Researcher: The target is an RHS repeat-associated core domain protein from Pseudomonadota, possibly just one domain of it, and the binder is a 73-residue minibinder.

Target sequence: MQNQYADCETGLHYNFFRYYEPDAGRFVNQDPIGLLGGENLYAFGLNTKAWMDPLGLASKATAKMQPYRFSDVSVKGPHADIFVGNKKVTEALLTLDDKGELVWKRFGDMKSATSKELKAADKLISELKDNSQIMSSAKDQLKKALTDFEGDLNDPKSSTRRKDIAKRGIKKFRKMLGKC

Starting binder: SLIKKILNELREKAKQAKTAKEALDVLIEFYSVVFSIEQYIEENGISEEEVEEILKLAQDVAFSIEDEIEARQ

Predicted starting complex, target first:
């Protein structure tokens, strides 16, 4: 049966399926790698300057913590933009794994990101827990979020829903902070 | 809406997970879906009321998935 959201449905549904085929698209099929992975362009000879230049330095993956915003951090936890060179390619967030330990997970791939770039990003993301600057920033944001959740919990004007959200956030973020 | 349908499907997928790891994989999928939703909203000028409803549902779904992870730990 058709509903009133057909236009939104079509566009959003296509985007989700394109980016959400995890095993099939994770390495090779996330996009037409032969077209955008840089292999045609970069192997074509114009990449000779990239080999002789600091492209190696510019292609190095880096992380930049997003500024603290309670509406954002309260849902995703602390999260960072991941760059390869000057290009943002994905995002990563700090969360708890299935054993209750801290882990950084990639979640926000840009449509323009190539397989090579995402592979470099994954290597950097695997190292974020050992990055003292990133972890110090994440710890500070967890503390800020706890203060904001406690403010919501203690505000007599907060709805029952807002207080329930605060209680859940306090539980999760205290656990995350304790693992830092 | 399709967004609400997808979010509700993620909630149900987590309930069907057999292990905490499977439920965690659903949570990561959820964050990727939310990222795509945020891009869609930014690009398409969705009404403030519908955006608020979507974000409210998303938070409920996130907590539901987290509950399923904890239940299997």
């Amino acid at each position: 049966m058709q509903n009133q959201y057909a236009d939104c449905e079509t566009g959003l549904h296509y985007n989700f399926f394109r980016y959400y085929e995890p095993d099939a698209g994770r390495f090779v099929n996330q996009d037409p790698i032969g077209l955008l992975g840089g292999e045609n362009l970069y192997a074509f000879g114009l990449n000779t300057k990239a080999w002789m230049d600091p492209l190696g330095l510019a292609s190095k993956a880096t992380a930049k913590m997003q500024p603290y915003r309670f509406s954002d951090v309260s849902v995703k936890g602390p999260h960072a933009d991941i760059f390869v060179g000057n290009k943002k390619v994905t995002e990563a967030l700090l969360t708890l794994d299935d054993k209750g330990e801290l882990v950084w997970k990639r979640f926000g791939d840009m449509k323009s990101a190539t397989s090579k770039e995402l592979k470099a990003a994954d290597k950097l993301i695997s190292e974020l827990k050992d990055n003292s600057q990133i972890m110090s920033s994440a710890k500070d944001q967890l503390k800020k979020a706890l203060t904001d959740f406690e403010g919501d919990l203690n505000d007599p004007k907060s709805s029952t829903r807002r207080k329930d959200i605060a209680k859940r956030g306090i539980k999760k973020f205290r656990k995350m902070l304790g693992k830092c | 809406s399709l967004i609400k349908k997808i979010l509700n499907e993620l909630r149900e997928k987590a309930k069907q997970a057999k292990t905490a790891k499977e439920a965690l994989d659903v949570l990561i999928e959820f964050y990727s879906v939310v990222f795509s939703i945020e891009q869609y909203i930014e690009e398409n000028g969705i009404s403030e009321e519908e955006v608020e409803e979507i974000l409210k549902l998303a938070q409920d779904v996130a907590f539901s998935i987290e509950d399923e992870i904890e239940a299997r730990q």

What is the site like?

Modeller: It includes a helical stretch around the target's Phe16, strands and loops from Glu91 to Met110, and a basic patch of Lys76, Arg161, Arg168, Lys171 and Lys172. All structures and binding changes here come from computer prediction, with no laboratory measurement.

Researcher: Take a candidate that changes the binder's Leu24 to Met, Val34 to Pro and Phe63 to Leu. Leu24, in helix 2, rests against the target's Asp97 and Asp98, Val34 grazes Lys76, and Phe63, in helix 3, lies on Ile165 and Arg168.

Modeller: That is expected to reduce affinity sharply, and no reliable bound arrangement emerges. Proline may disrupt helix 2, and leucine offers less surface than phenylalanine, but the effects can't be separated. The starting design remains the template, which each new candidate builds on and is compared with.

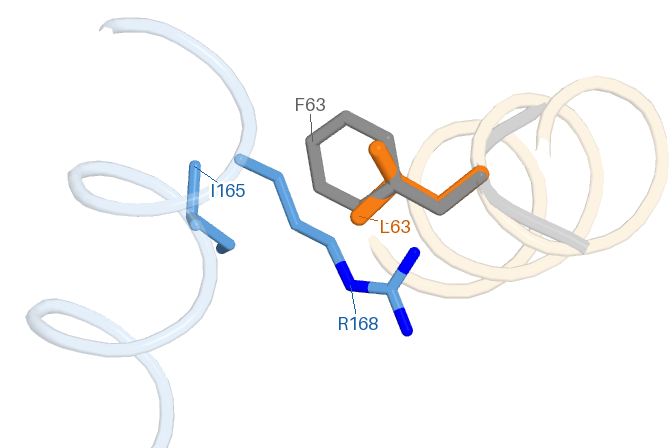
Phe63 to Leu is overlaid on the earlier pose near the target's Ile165 and Arg168, with the old side chain gray, the new one orange and target residues blue. Throughout, dashed lines are the polar contacts of just the one model drawn; the description keeps to bonds found in a majority of the models.

Researcher: What about Glu66 to Lys alone? That helix 3 glutamate lies against the target's Lys172 and forms a salt bridge with it.

Modeller: It is computed to be very unfavorable, leaving the binder's placement uncertain. Reversing the charge probably turns attraction into repulsion within the basic patch.

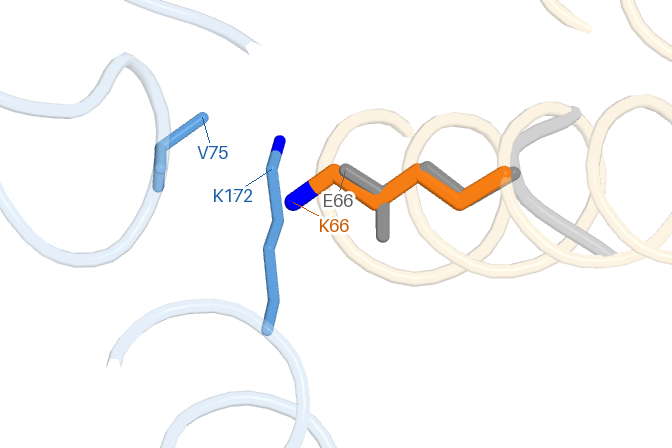
Glu66 to Lys is overlaid on the earlier pose beside the target's Val75 and Lys172.

Researcher: And Ser1 to Tyr, Glu29 to Gly and Glu50 to Asp? They sit at the N-terminus and in helices 2 and 3, none consistently touching the target.

Modeller: The set is expected to reduce affinity greatly. The binder shifts, but the new residues make no lasting contact either, so contacts don't explain it. Glycine and aspartate suit helices less well than glutamate, which might matter.

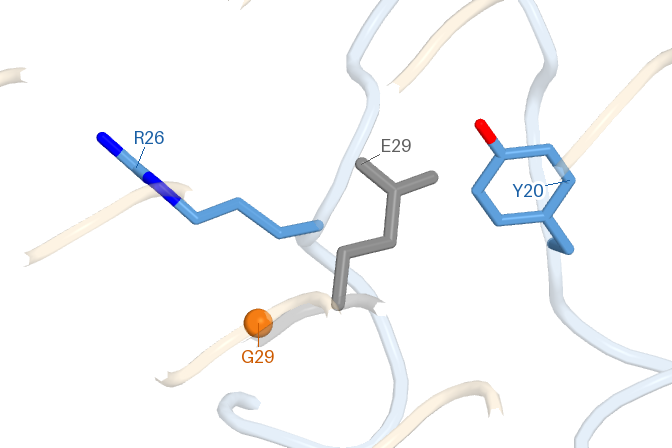
Glu29 to Gly is shown with the target's Tyr20 and Arg26.

Researcher: Consider Lys21 to Ala, Lys56 to Glu and Gln59 to Glu. Lys21, in helix 2, touches the target's Asp98. In helix 3, Lys56 has a backbone hydrogen bond with Arg161, close to its like charge, and Gln59 meets Ile165.

Modeller: Together they are expected to enhance affinity, and this becomes the template. Ala21 still touches Asp98, Glu56 keeps the hydrogen bond, and Glu59 forms a salt bridge with Arg161. As the binder resettles, its Glu66 also pairs with Arg168. Better charge matching may contribute, though no mutation can take individual credit.

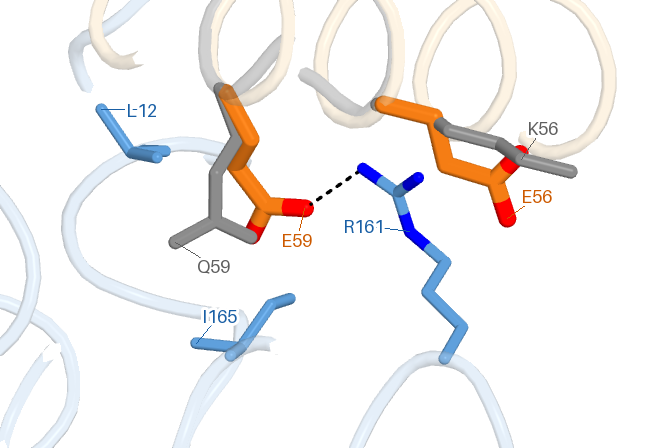
Gln59 to Glu and Lys56 to Glu are shown with the target's Leu12, Arg161 and Ile165, the old binder overlaid on the new pose.

Researcher: Suppose we change Val34 to Leu, Glu38 to Ile and Glu66 to Lys. Val34 now has no regular contact, Glu38 in helix 2 pairs with the target's Lys76, and Glu66 with Arg168 and Lys172.

Modeller: This is computed to be highly unfavorable, with no dependable docking. Both acids are gone, and Lys66 alone may account for it, given its earlier result.

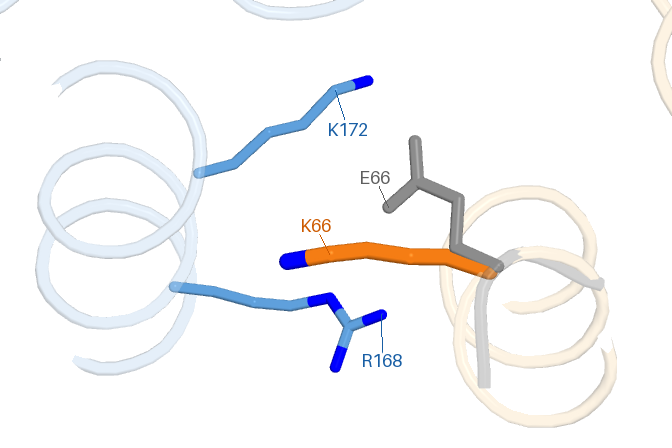
Glu66 to Lys is overlaid on the earlier pose near the target's Arg168 and Lys172.

Researcher: How does Leu24 to Phe fare? In the template, the leucine touches only the target's Asp97.

Modeller: It is computed to be favorable and is carried forward. With a shift in pose, Phe24 lies across the target's Thr95, Asp97, Asp98 and Lys105. The broad ring probably covers this strand and loop surface more fully.

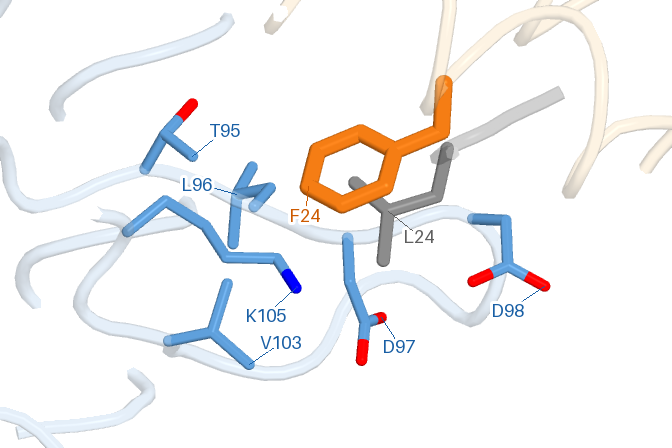
Leu24 to Phe is shown among the target's Thr95, Asp97, Asp98 and Lys105.

Researcher: What of Ser36 to Pro, Asn44 to Met and Glu66 to Met? In helix 2, Ser36 brushes the target's Phe16 and Phe27, while Asn44 has no stable contact. Glu66 still bridges Arg168 and Lys172.

Modeller: They are expected to reduce affinity severely, and the complex can't be placed with confidence. Methionine cannot form salt bridges, and proline may bend helix 2. Either could be responsible.

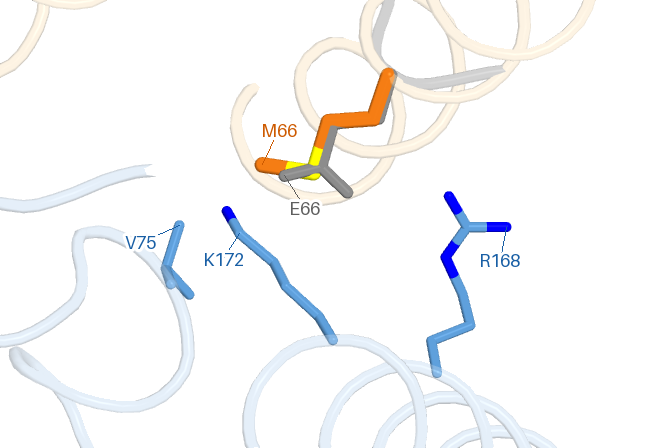
Glu66 to Met is overlaid on the earlier pose with the target's Val75, Arg168 and Lys172.

Researcher: Take Lys5 to Glu, Phe30 to His and Ala62 to Gln, in helices 1, 2 and 3 respectively. None holds a contact with the target.

Modeller: The combination is expected to enhance affinity and becomes the template. Gln62 hydrogen-bonds to the backbone of the target's Val75, while Glu5 and His30 stay out of contact. The binder's Tyr31 loses its own bond to Val75 and its contact with Lys76, and Phe63 loses a backbone bond with Arg168. Glutamine's longer polar reach may help, but it isn't tested alone.

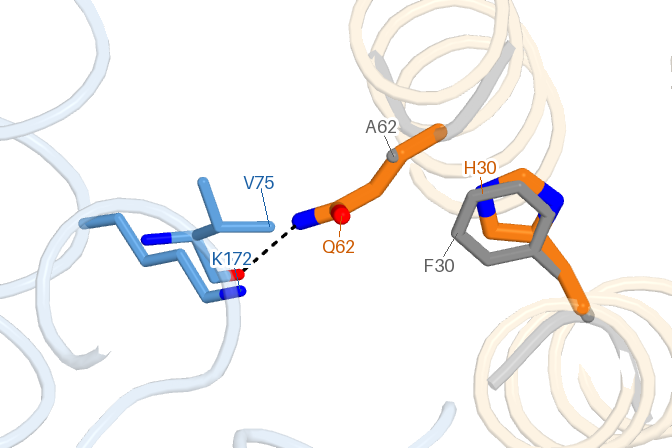
Ala62 to Gln and Phe30 to His are shown with the target's Val75 and Lys172.

Researcher: And Ile6 to Tyr, Gln39 to Lys and Glu43 to Arg? Ile6, in helix 1, sits against the target's Phe16. The others, in helix 2, make no persistent contact.

Modeller: Affinity is expected to stay about the same, so the template stands. Tyr6 keeps Phe16 and hydrogen-bonds to the target's His13. Arg43 engages its Glu21 and Tyr20 backbone, but Lys39 approaches the like-charged Lys88. The binder also shifts off the target's Leu12 toward Tyr19 and Tyr20, so gains and losses may cancel.

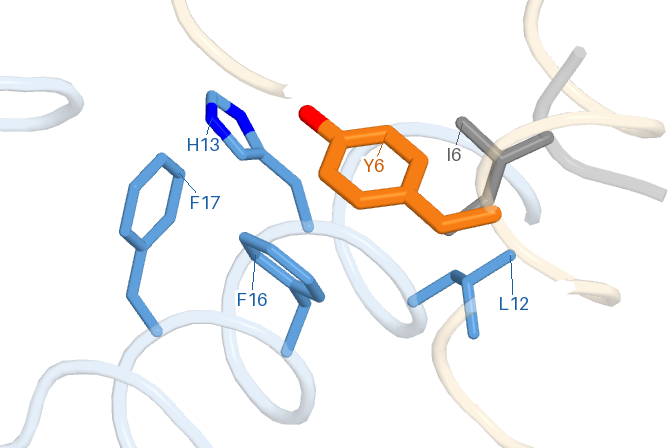
Ile6 to Tyr is shown with the target's Leu12, His13, Phe16 and Phe17.

Researcher: How about Ala21 to Lys, Ile28 to Gln and Glu42 to Lys, all in helix 2? Ala21 touches the target's Asp98, Ile28 leans on Lys105, and Glu42 has no regular partner.

Modeller: That is computed to be unfavorable. Lys21 and Gln28 keep the same partners, and Lys42 finds none. In the shifted pose, the binder's Tyr31 takes over the target's Thr95 from Phe24, and Glu56 loses a salt bridge with Arg161. Polar glutamine may suit the lysine's hydrocarbon stem less well than isoleucine, though the cause isn't isolated.

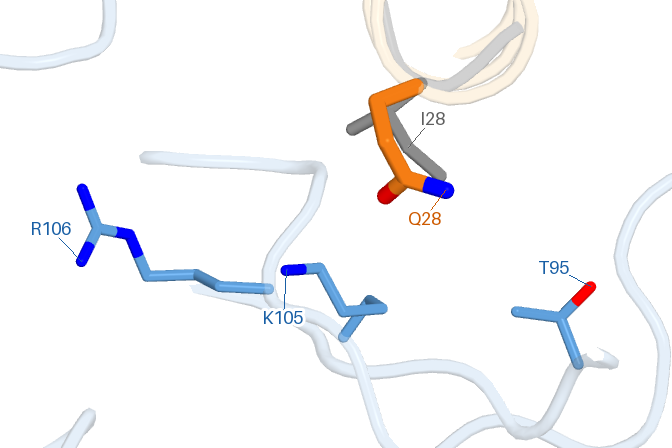
Ile28 to Gln is shown near the target's Thr95, Lys105 and Arg106.

Researcher: What happens with Glu70 to Val? This helix 3 residue forms a salt bridge with the target's Lys171.

Modeller: It is computed to be roughly neutral and isn't kept. Val70 loses the contact and the binder moves. That bridge, near the helix end, probably contributes little.

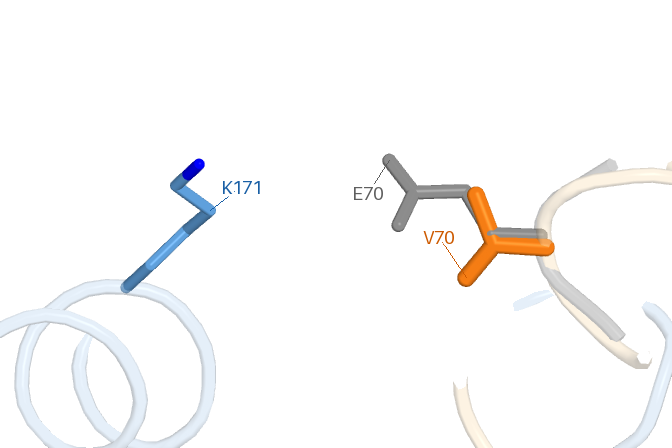
Glu70 to Val is shown beside the target's Lys171.

Researcher: Consider Leu2 to Met, Glu56 to Arg and Glu59 to Gln. Leu2, in helix 1, touches the target's Glu9 and His13, and both glutamates pair with Arg161.

Modeller: Little change in affinity is expected, and the template stays. The pose shifts, Met2 loses contact, Arg56 sits against the like-charged Arg161, and Gln59 returns to Ile165. So these acids appear dispensable here, perhaps because the binder's Asp60 can also pair with Arg161. That tempers the charge explanation for their earlier gain.

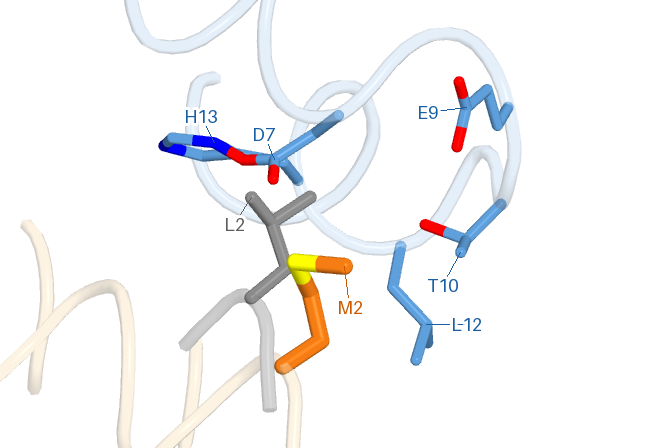
Leu2 to Met is shown near the target's Glu9, Leu12 and His13.

Researcher: And Ala21 to Phe, Glu43 to Pro and Phe63 to Glu? Ala21 meets the target's Asp98, Glu43 has no settled contact, and Phe63 covers Ile165 and Arg168.

Modeller: The candidate is computed to be strongly unfavorable, without a trustworthy bound structure. Glutamate may be a poor replacement for a ring against Ile165, even beside an arginine. Proline or the bulk at 21 could also be responsible.

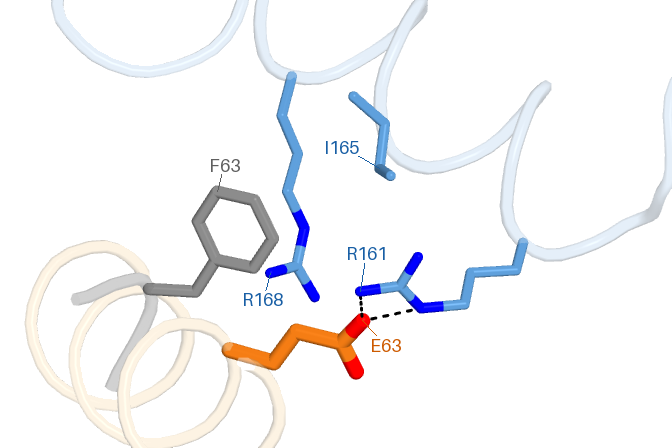
Phe63 to Glu is overlaid on the earlier pose with the target's Arg161, Ile165 and Arg168.

Researcher: What does Ala21 to Lys do by itself, where alanine touches the target's Asp98?

Modeller: It is computed to be about neutral, so alanine stays. Lysine touches Asp98 too, without a salt bridge. The earlier loss therefore more likely involves Gln28 or Lys42.

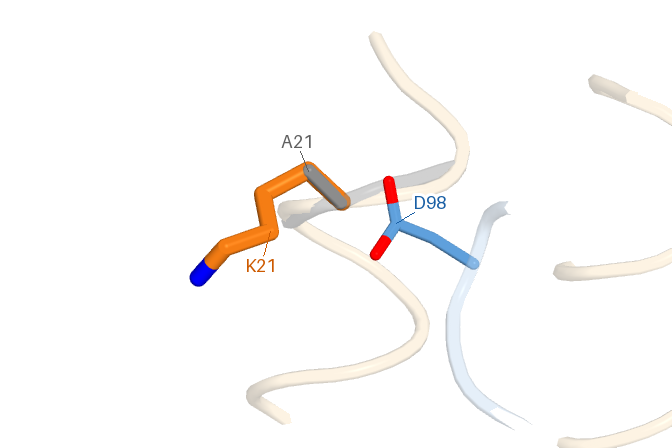
Ala21 to Lys is shown beside the target's Asp98.

Researcher: Take Leu2 to Met, Val33 to Ala and Ser36 to Asp. Leu2 meets the target's Glu9 and His13. In helix 2, Val33 skims Phe16 and Tyr20, and Ser36 rests on Phe16.

Modeller: Affinity is expected to hold roughly steady, and the template is unchanged. After a shift, Met2 only grazes the target's Phe17 and Ala33 its Tyr20, while Asp36 touches Asn15 and Phe16. This part of the interface seems tolerant.

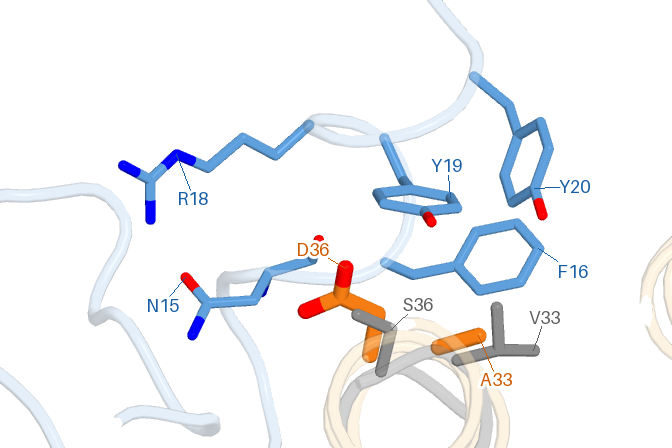
Ser36 to Asp and Val33 to Ala are shown near the target's Asn15, Phe16 and Tyr20.

Researcher: Which design is best overall?

Modeller: The template carrying Glu5, Ala21, Phe24, His30, Glu56, Glu59 and Gln62. It is expected to enhance affinity greatly over the start, and its interface is predicted with confidence.

Final binder: SLIKEILNELREKAKQAKTAAEAFDVLIEHYSVVFSIEQYIEENGISEEEVEEILELAEDVQFSIEDEIEARQ

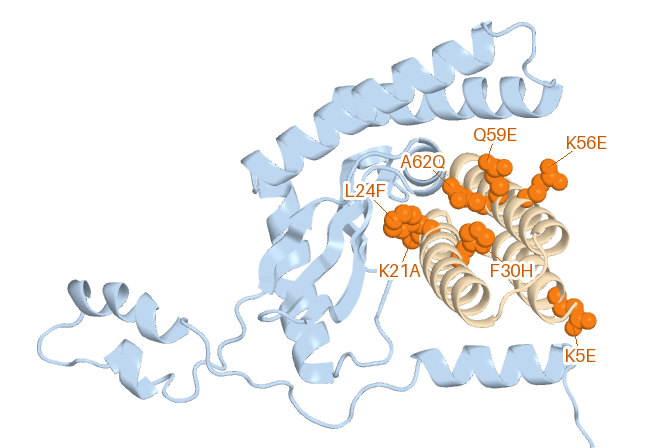
The final complex shows the target in pale blue and the binder in pale orange, with side chains that differ from the start as orange spheres.

Researcher: So what does this target want from a binder?

Modeller: The predictions most clearly favor an acid at binder position 66, facing the target's Arg168 and Lys172, and a broad aromatic at 24, over Thr95 and Lys105. With less direct evidence, they favor Phe63 against Ile165, hydrophobic Ile28 against Lys105, and Gln62 reaching Val75's backbone. The binder's Tyr31 and Phe35 lie on the target's Phe107, and its Asp60 and Asp67 pair with Arg161 and Arg168, though none of these is varied. Acids at 56, 59 and 70 match the basic patch but appear optional. The predictions argue against lysine at 66 and, more tentatively, against proline or glycine in helix 2 and losing the ring at 63.